Q: How can a small protein grip a helical surface where greasy side chains lie among charged and polar ones? The target is a MarR-family DNA-binding transcriptional regulator from Betaproteobacteria, and the minibinder has 63 residues.

Target: MPTAKSSKPRKRPVAAAPEPAASPERAPSSPHGTAAWLAVVRAYNLCDAVMTGRLAAIGLRVGEHEVLATVATTPGITQQALAARCFVAKSGVSMLLSQMEAKGWVRRDSDGADARVRRLTLTGDGMAVAQQCLAIQAEVVEAMVAPASAGELATLAELMNRASVVLEELRAGLRN

Starting binder: SKSFEELLRNALKYKGRFSDFFQLFLIVAAVKSGSKEDIEALEKNADKLSSFARLFLEYKKKQ

Modelled complex:
């Protein structure tokens, strides 16, 4: 039965496709495979929740982090190019940039040749926040993998590559 | 190392928070293992990494 949702908020839909009562013999068809997959999904969701929560604790949203990282790696990027490259912040980039500029993280300068073009750089405060985010990400990921040996991580990679090969073959067959 | 390069290639096919997370995971795993081949694979593909992962790779290299 689903774990009671008595105390936890709803999550992104991650339906491990357990069979409801429609087909009993399918429910136990691969208990180790089902358990392994559910563990992967749970670990991903928990890592995402911990990461999101720690970033929120320093007042940062994921879209703001995406902008910070993008501008840090491409100083002087135009606002148009930033909007085209962002996935999470794509909608509302102009308002997000105004908010980040008001926080003193981002600076927008007019292009000398075309005043309609805005170029973006991080301020010193913006870079410091970006570095805080990297430290948070390192701590979470390193804590997550700390119980595993290098050999166990290599085994995980091998297993995922083998699954990927099978899935690519299935995907190709569906295009007959 | 071969498995690592395959997993990296697969992670780079897709965009989104899941792919970004996997790229961070791969960077930490490569550093933890000390595998020069895995670190070289990451550096060779740095221009294809997400902005999060590129900045994170730079950060881990300084440590």
């Amino acid at each position: 039965m689903p774990t009671a949702k008595s105390s936890k908020p709803r999550k992104r839909p991650v339906a491990a496709a357990p069979e409801p009562a429609a087909s009993p013999e399918r429910a136990p068809s691969s208990p180790h495979g089902t358990a392994a997959w559910l563990a992967v999904v749970r670990a991903y969701n928990l890592c995402d929740a911990v990461m999101t929560g720690r970033l929120a604790a320093i007042g940062l949203r994921v879209g703001e982090h995406e902008v910070l990282a993008t501008v840090a790696t491409t100083p002087g990027i135009t606002q148009q190019a930033l909007a085209a490259r962002c996935f999470v912040a794509k909608s509302g980039v102009s308002m997000l940039l105004s908010q980040m500029e008001a926080k003193g993280w981002v600076r927008r300068d007019s292009d000398g040749a075309d005043a309609r073009v805005r170029r973006l750089t991080l301020t010193g405060d913006g870079m410091a926040v970006a570095q805080q985010c990297l430290a948070i990400q390192a701590e979470v990921v390193e804590a997550m993998v700390a119980p595993a040996s290098a050999g166990e991580l290599a085994t995980l990679a091998e297993l995922m590559n083998r699954a990927s090969v099978v899935l690519e073959e299935l995907r190709a067959g569906l295009r007959n | 190392s071969k498995s690592f390069e395959e997993l990296l290639r697969n992670a780079l096919k897709y965009k989104g928070r899941f792919s970004d997370f996997f790229q961070l995971f791969l960077i930490v795993a490569a550093v933890k293992s000390g595998s020069k081949e895995d670190i070289e694979a990451l550096e060779k593909n740095a221009d294809k990494l997400s902005s999060f992962a590129r900045l994170f790779l730079e950060y881990k290299k300084k440590q």

A: It has to cover the nonpolar patches without leaving buried polar groups short of partners. All structures and binding outcomes here come from computation, not measurement.

Q: What does Phe21Met with Tyr59Trp do to the binder?

A: The pair is predicted to be neutral, so the start remains the working design. Phe21 in helix 2 rests against target Tyr44, and Tyr59 in helix 4 against target Leu134. Neither replacement can be placed reliably.

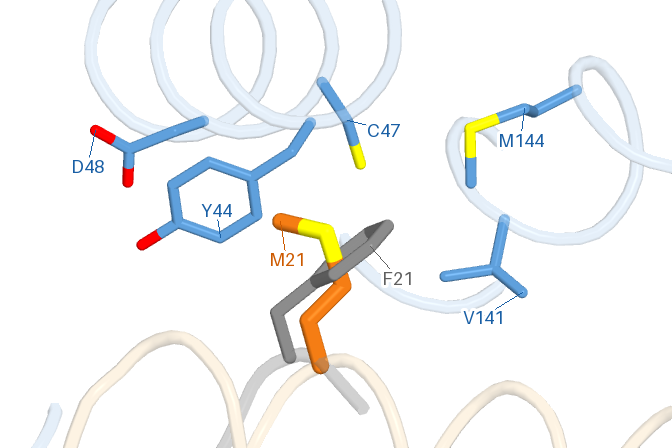
Phe21Met, with the old side chain gray, the new one orange, and target residues including Tyr44, Cys47 and Met144 blue. These views use one predicted model apiece and draw its polar contacts as dashes; the text counts only contacts that most of the models share.

Q: And Arg54Leu, in helix 4?

A: It comes out level in the prediction and is not kept. Leucine removes a positive charge near target Arg85, which might ease repulsion, but the modelled complex is too uncertain to show that.

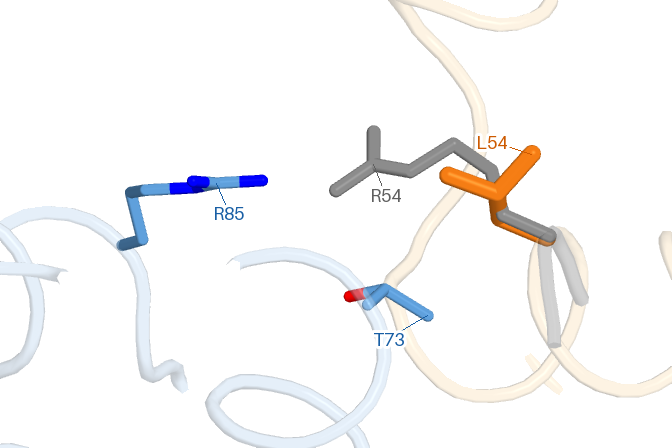
Arg54Leu with target Thr73 and Arg85.

Q: What about Asn10Ser, in helix 1?

A: It is predicted to be tolerated, with no gain to carry forward. Asn10 only grazes target Asn161, and where the smaller serine sits is unresolved.

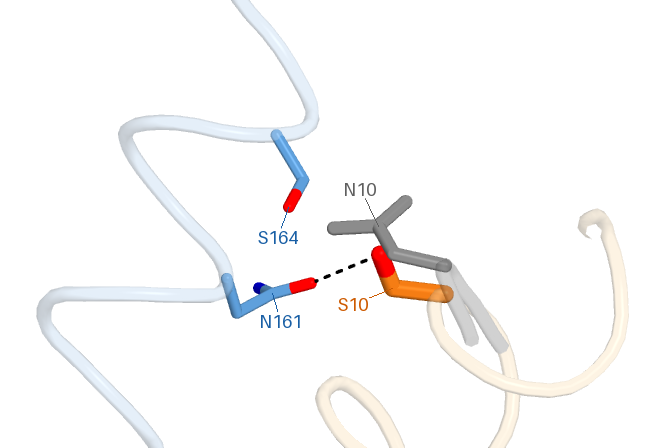
Asn10Ser with target Asn161 and Ser164.

Q: How do Leu7Phe and Lys13Arg fare together in that helix?

A: They are predicted to be neutral and are set aside. Leu7 touches target Ala157 and Asn161, while Lys13 forms a salt bridge with target Glu168. The substitutions preserve nonpolar character and positive charge respectively, but yield no dependable contacts.

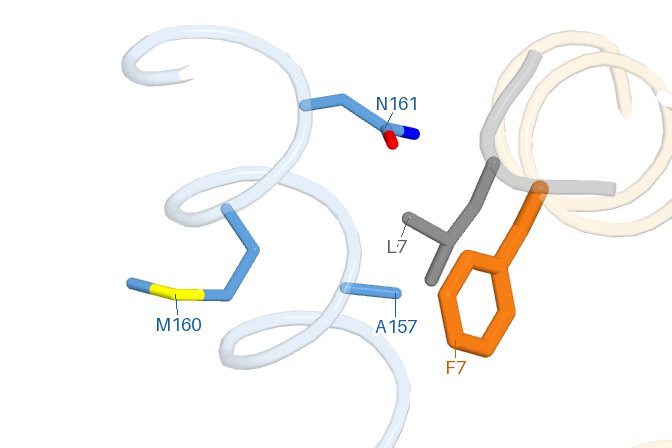
Leu7Phe with target Ala157, Met160 and Asn161.

Q: What of Tyr14Lys with Ser51Gly?

A: The variant ties with the working design in the prediction and is not adopted. Loop residue 14 trades a hydrogen bond to target Arg171 for a like charge beside it. In helix 4, Ser51 loses contact with target Ala69 and Thr70, while glycine makes a backbone hydrogen bond to target Glu66. Gains and losses may cancel.

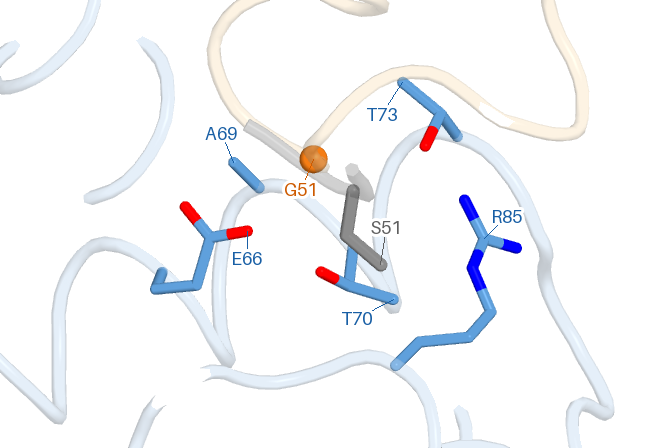
Ser51Gly with target Glu66, Ala69 and Thr70.

Q: And Glu6His with Phe56Tyr?

A: Predicted binding is about the same, so neither is retained. Glu6 in helix 1 meets target Asn161, and Phe56 in helix 4 lies against target Leu134, Gln137 and Ala138. How the variant docks is unclear.

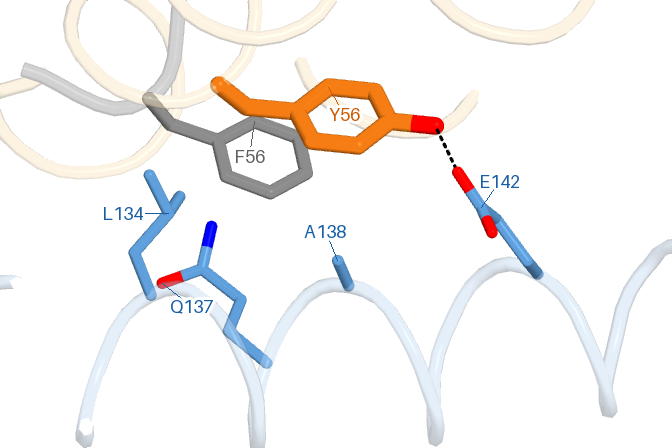
Phe56Tyr with target Leu134, Gln137 and Ala138.

Q: What does Phe56Tyr do alone?

A: It too is predicted to be neutral, leaving the working design unchanged. Tyrosine adds a hydroxyl at a largely nonpolar patch, but there is no trustworthy picture of its fit.

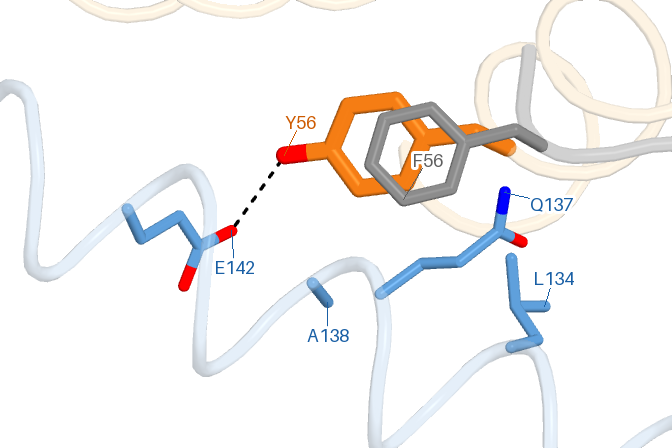
Phe56Tyr with target Leu134, Ala138 and Glu142.

Q: What about Phe25Val with Ser51Asp?

A: The pair comes out level in the prediction and is dropped. Valine shrinks a helix 2 side chain that covers target Met144, Val145 and Leu153. Aspartate puts a charge where serine hydrogen-bonds to target Thr70. The resulting arrangement is uncertain.

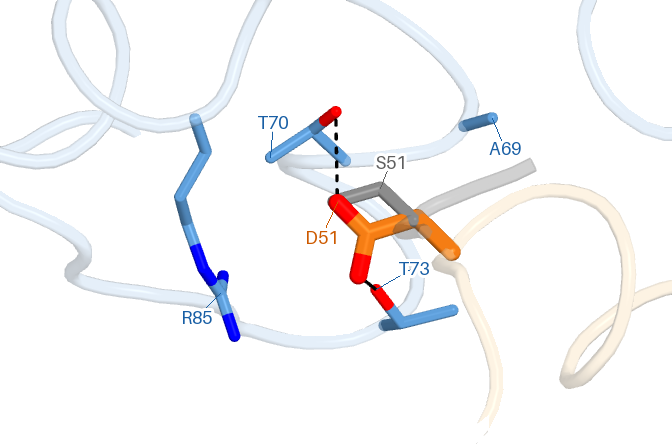
Ser51Asp with target Ala69, Thr70 and Arg85.

Q: And Lys2Leu, near the binder's N terminus?

A: It comes out far ahead in the prediction and becomes the working design. Lys2 has no steady partner, whereas leucine lies against target Glu158, plausibly along the nonpolar part of that side chain. The binder also shifts: Leu7 reaches target Glu158, Tyr14 meets target Val165 and Arg17 meets target Phe87, while Lys13 loses its salt bridge. The benefit may owe as much to this reseating as to the leucine's own contact.

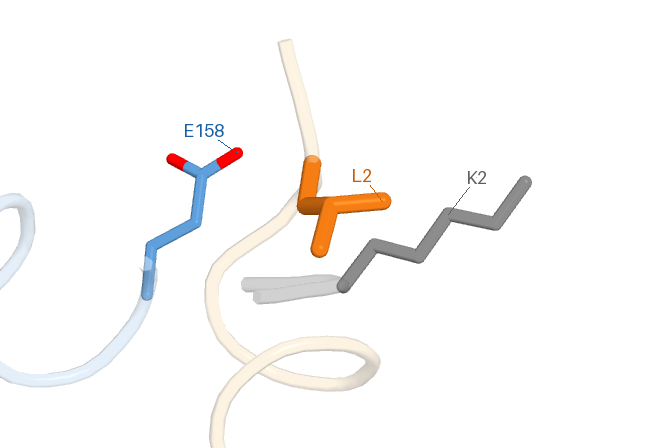
Lys2Leu with target Glu158.

Q: How does Tyr14Lys with Ser51Gly fare on this background?

A: Now it is predicted to be severely damaging and is rejected. Here Tyr14 lies across target Ser164, Val165 and Glu168, and Ser51 hydrogen-bonds to target Thr73. The variant has no reliable placement, but the reseated binder may depend more on that ring or hydroxyl, or simply have more to lose.

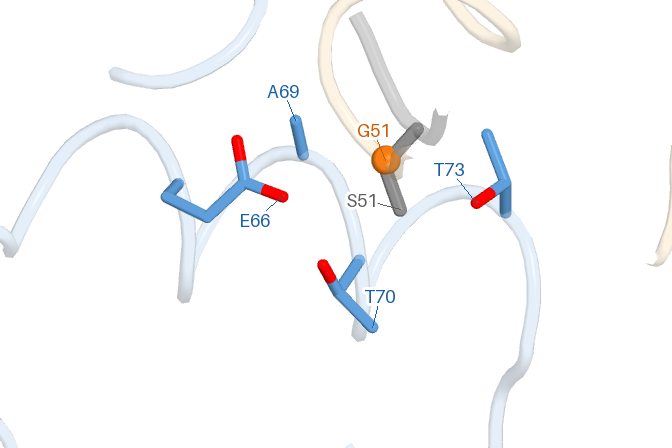
Ser51Gly with target Ala69, Thr70 and Thr73.

Q: What about Leu55Met, in helix 4?

A: It falls far behind in the prediction, so the working design stands. Leu55 sits against target Ala69, Thr73 and Leu134. Methionine is also nonpolar, though longer and more flexible, and without a dependable complex the contacts do not explain the loss.

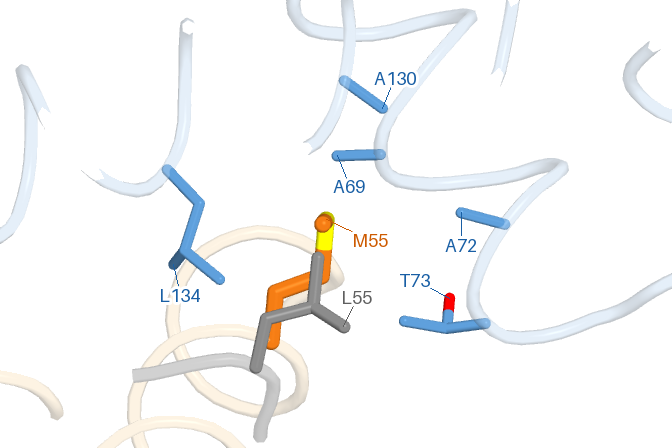
Leu55Met with target Ala69, Thr73 and Leu134.

Q: And Tyr14Ile with Arg17Leu, both in the loop after helix 1?

A: They are predicted to impair binding greatly and are discarded. They remove the ring lying on target Val165 and the arginine that hydrogen-bonds to the backbone of target Phe87, a bond leucine's side chain cannot make. The new contacts are unresolved, and either substitution could be responsible.

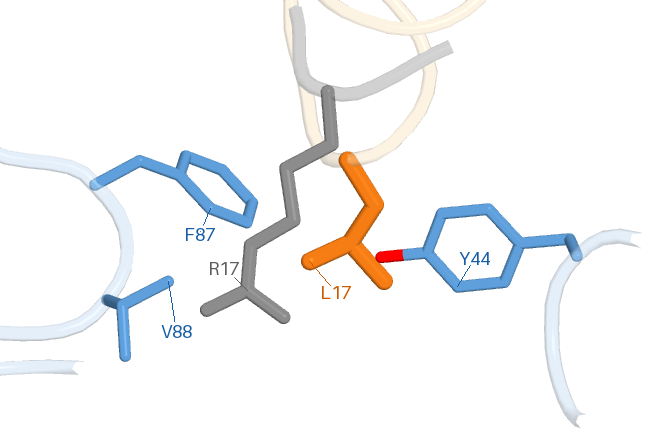
Arg17Leu with target Tyr44, Phe87 and Val88.

Q: What happens with Phe22Ile and Leu55Met together?

A: The pair is predicted to be beneficial, and both enter the working design. In helix 2, Phe22 touches target Met160, while isoleucine also reaches target Ala157 and Asn161. Met55 keeps leucine's partners and adds target Ala72 and Ala130. The binder's Phe18 and Phe21 also settle onto target Met160. Since Leu55Met alone is predicted to be damaging, the smaller residue at 22 may permit a fit that suits methionine, though Phe22Ile is never assessed alone.

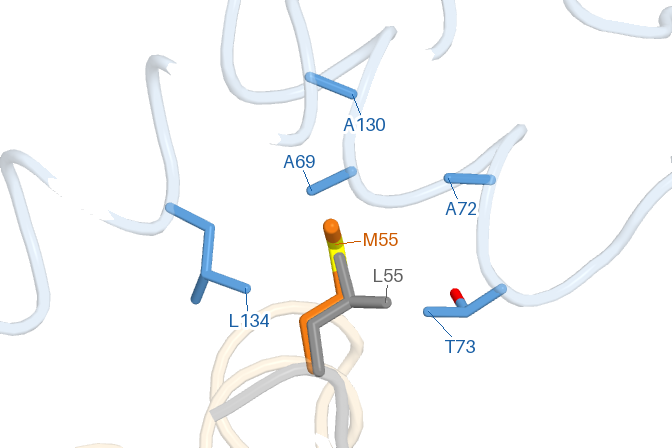
Leu55Met with target Ala69, Ala72, Ala130 and Leu134.

Q: What of Phe56Leu?

A: It is predicted to be strongly deleterious, so phenylalanine stays. Leucine still touches target Ala138, but Phe21 loses target Met160 and Met55 loses target Ala72. The ring's bulk may help seat both helices.

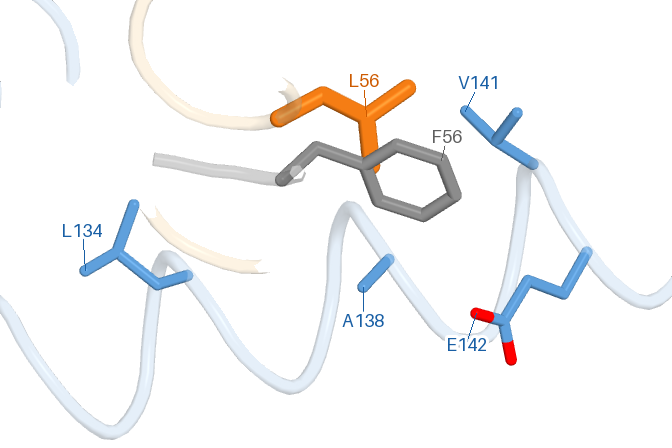
Phe56Leu with target Leu134, Ala138 and Val141.

Q: And Ile22Leu with Phe25Glu?

A: The variant comes out far behind in the prediction and is not kept. Phe25 nestles among target Met144, Val145, Leu153, Leu156 and Met160, where burying a carboxylate would probably be costly. No reliable structure confirms this, and the changed branching at 22 may contribute.

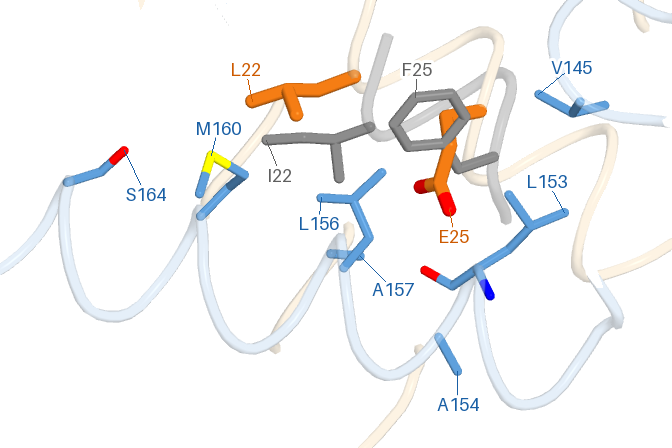
Phe25Glu and Ile22Leu with target Val145, Leu153, Ala157 and Met160.

Q: How about Asn10Tyr with Lys60Arg?

A: They are predicted to impair binding sharply and are left out. Asn10 only brushes target Asn161, while Lys60 in helix 4 forms a salt bridge with target Glu142. Tyrosine adds bulk and arginine reshapes the charged tip, but their positions are uncertain, so the cause stays open.

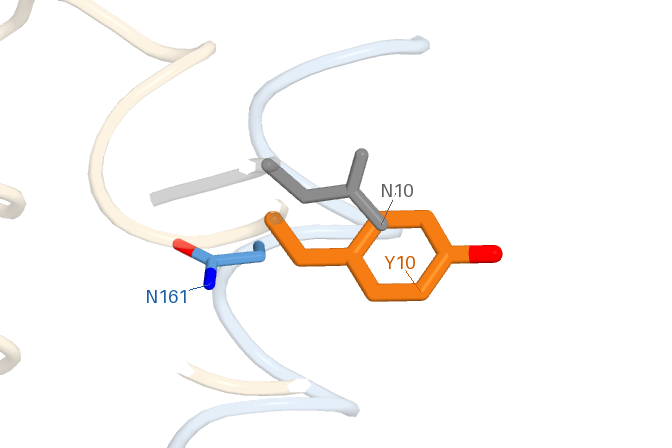
Asn10Tyr with target Asn161.

Q: What does Arg54His do?

A: It is predicted to be advantageous and joins the working design. Histidine gives up a hydrogen bond to the backbone of target Thr73 but still rests against that residue. Being mostly uncharged, it probably eases repulsion from target Arg85. Charge removal may not suffice, however, since leucine here brings no predicted gain in the starting design.

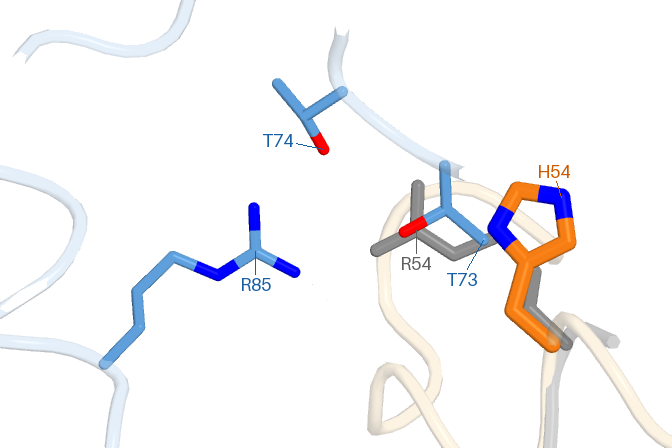
Arg54His with target Thr73, Thr74 and Arg85.

Q: And Phe52Ser, in helix 4?

A: It is predicted to be highly damaging, and phenylalanine is retained. The ring spreads over target His65, Glu66, Ala69 and Gln137, whereas serine scarcely reaches that surface. Lost coverage is the likely cause.

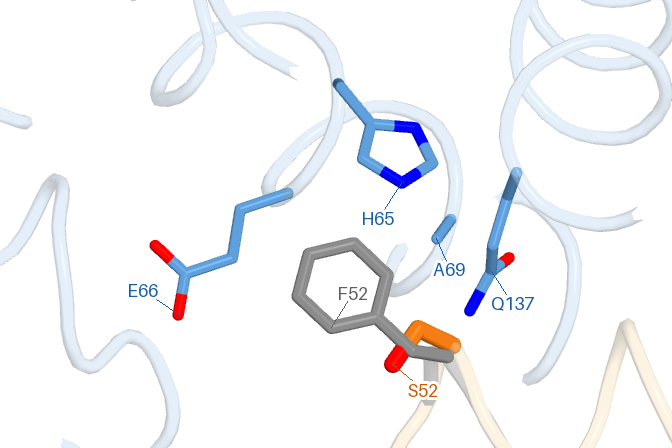
Phe52Ser with target His65, Glu66, Ala69 and Gln137.

Q: Which design is best overall?

A: The one carrying Lys2Leu, Phe22Ile, Arg54His and Leu55Met. It comes out far ahead of the start in the prediction, with a confidently modelled interface.

Its sequence: SLSFEELLRNALKYKGRFSDFIQLFLIVAAVKSGSKEDIEALEKNADKLSSFAHMFLEYKKKQ

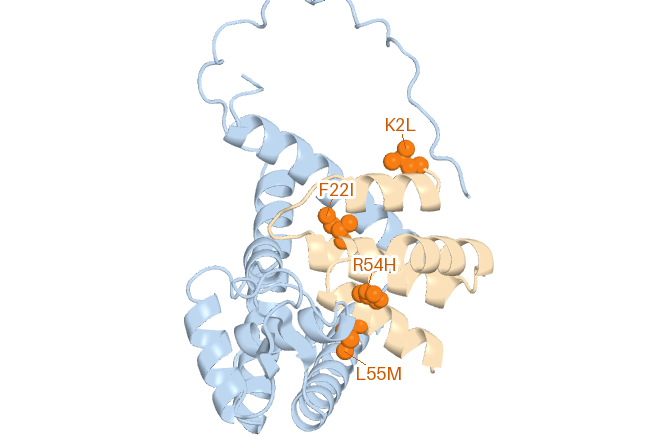
The final complex, with the target pale blue, the binder pale orange and the side chains that differ from the start as orange spheres.

Q: So what does this target want from a binder?

A: The predictions favor nonpolar coverage of two patches. On one, the binder's Phe18 and Phe21 meet target Tyr44, while Ile22 and Phe25 gather around target Met160. On the other, Phe52, Met55 and Phe56 cover the surface around target Ala69, Leu134 and Ala138, with methionine favored only alongside Ile22.

Around these patches, they favor leucine at binder position 2 and histidine at 54. The modelled interface also keeps Tyr14 and Arg17 in the loop, with polar links from Lys32 to the target backbone, Ser51 to target Thr70 and Arg85, and Lys60 to target Glu142.

The predictions argue against shrinking the rings at 52 and 56. Less certainly, they disfavor a charge at 25, a positive side chain beside target Arg85, and stripping the loop of its contacts. A substitution predicted to be tolerated in one design needs checking again once the binder shifts.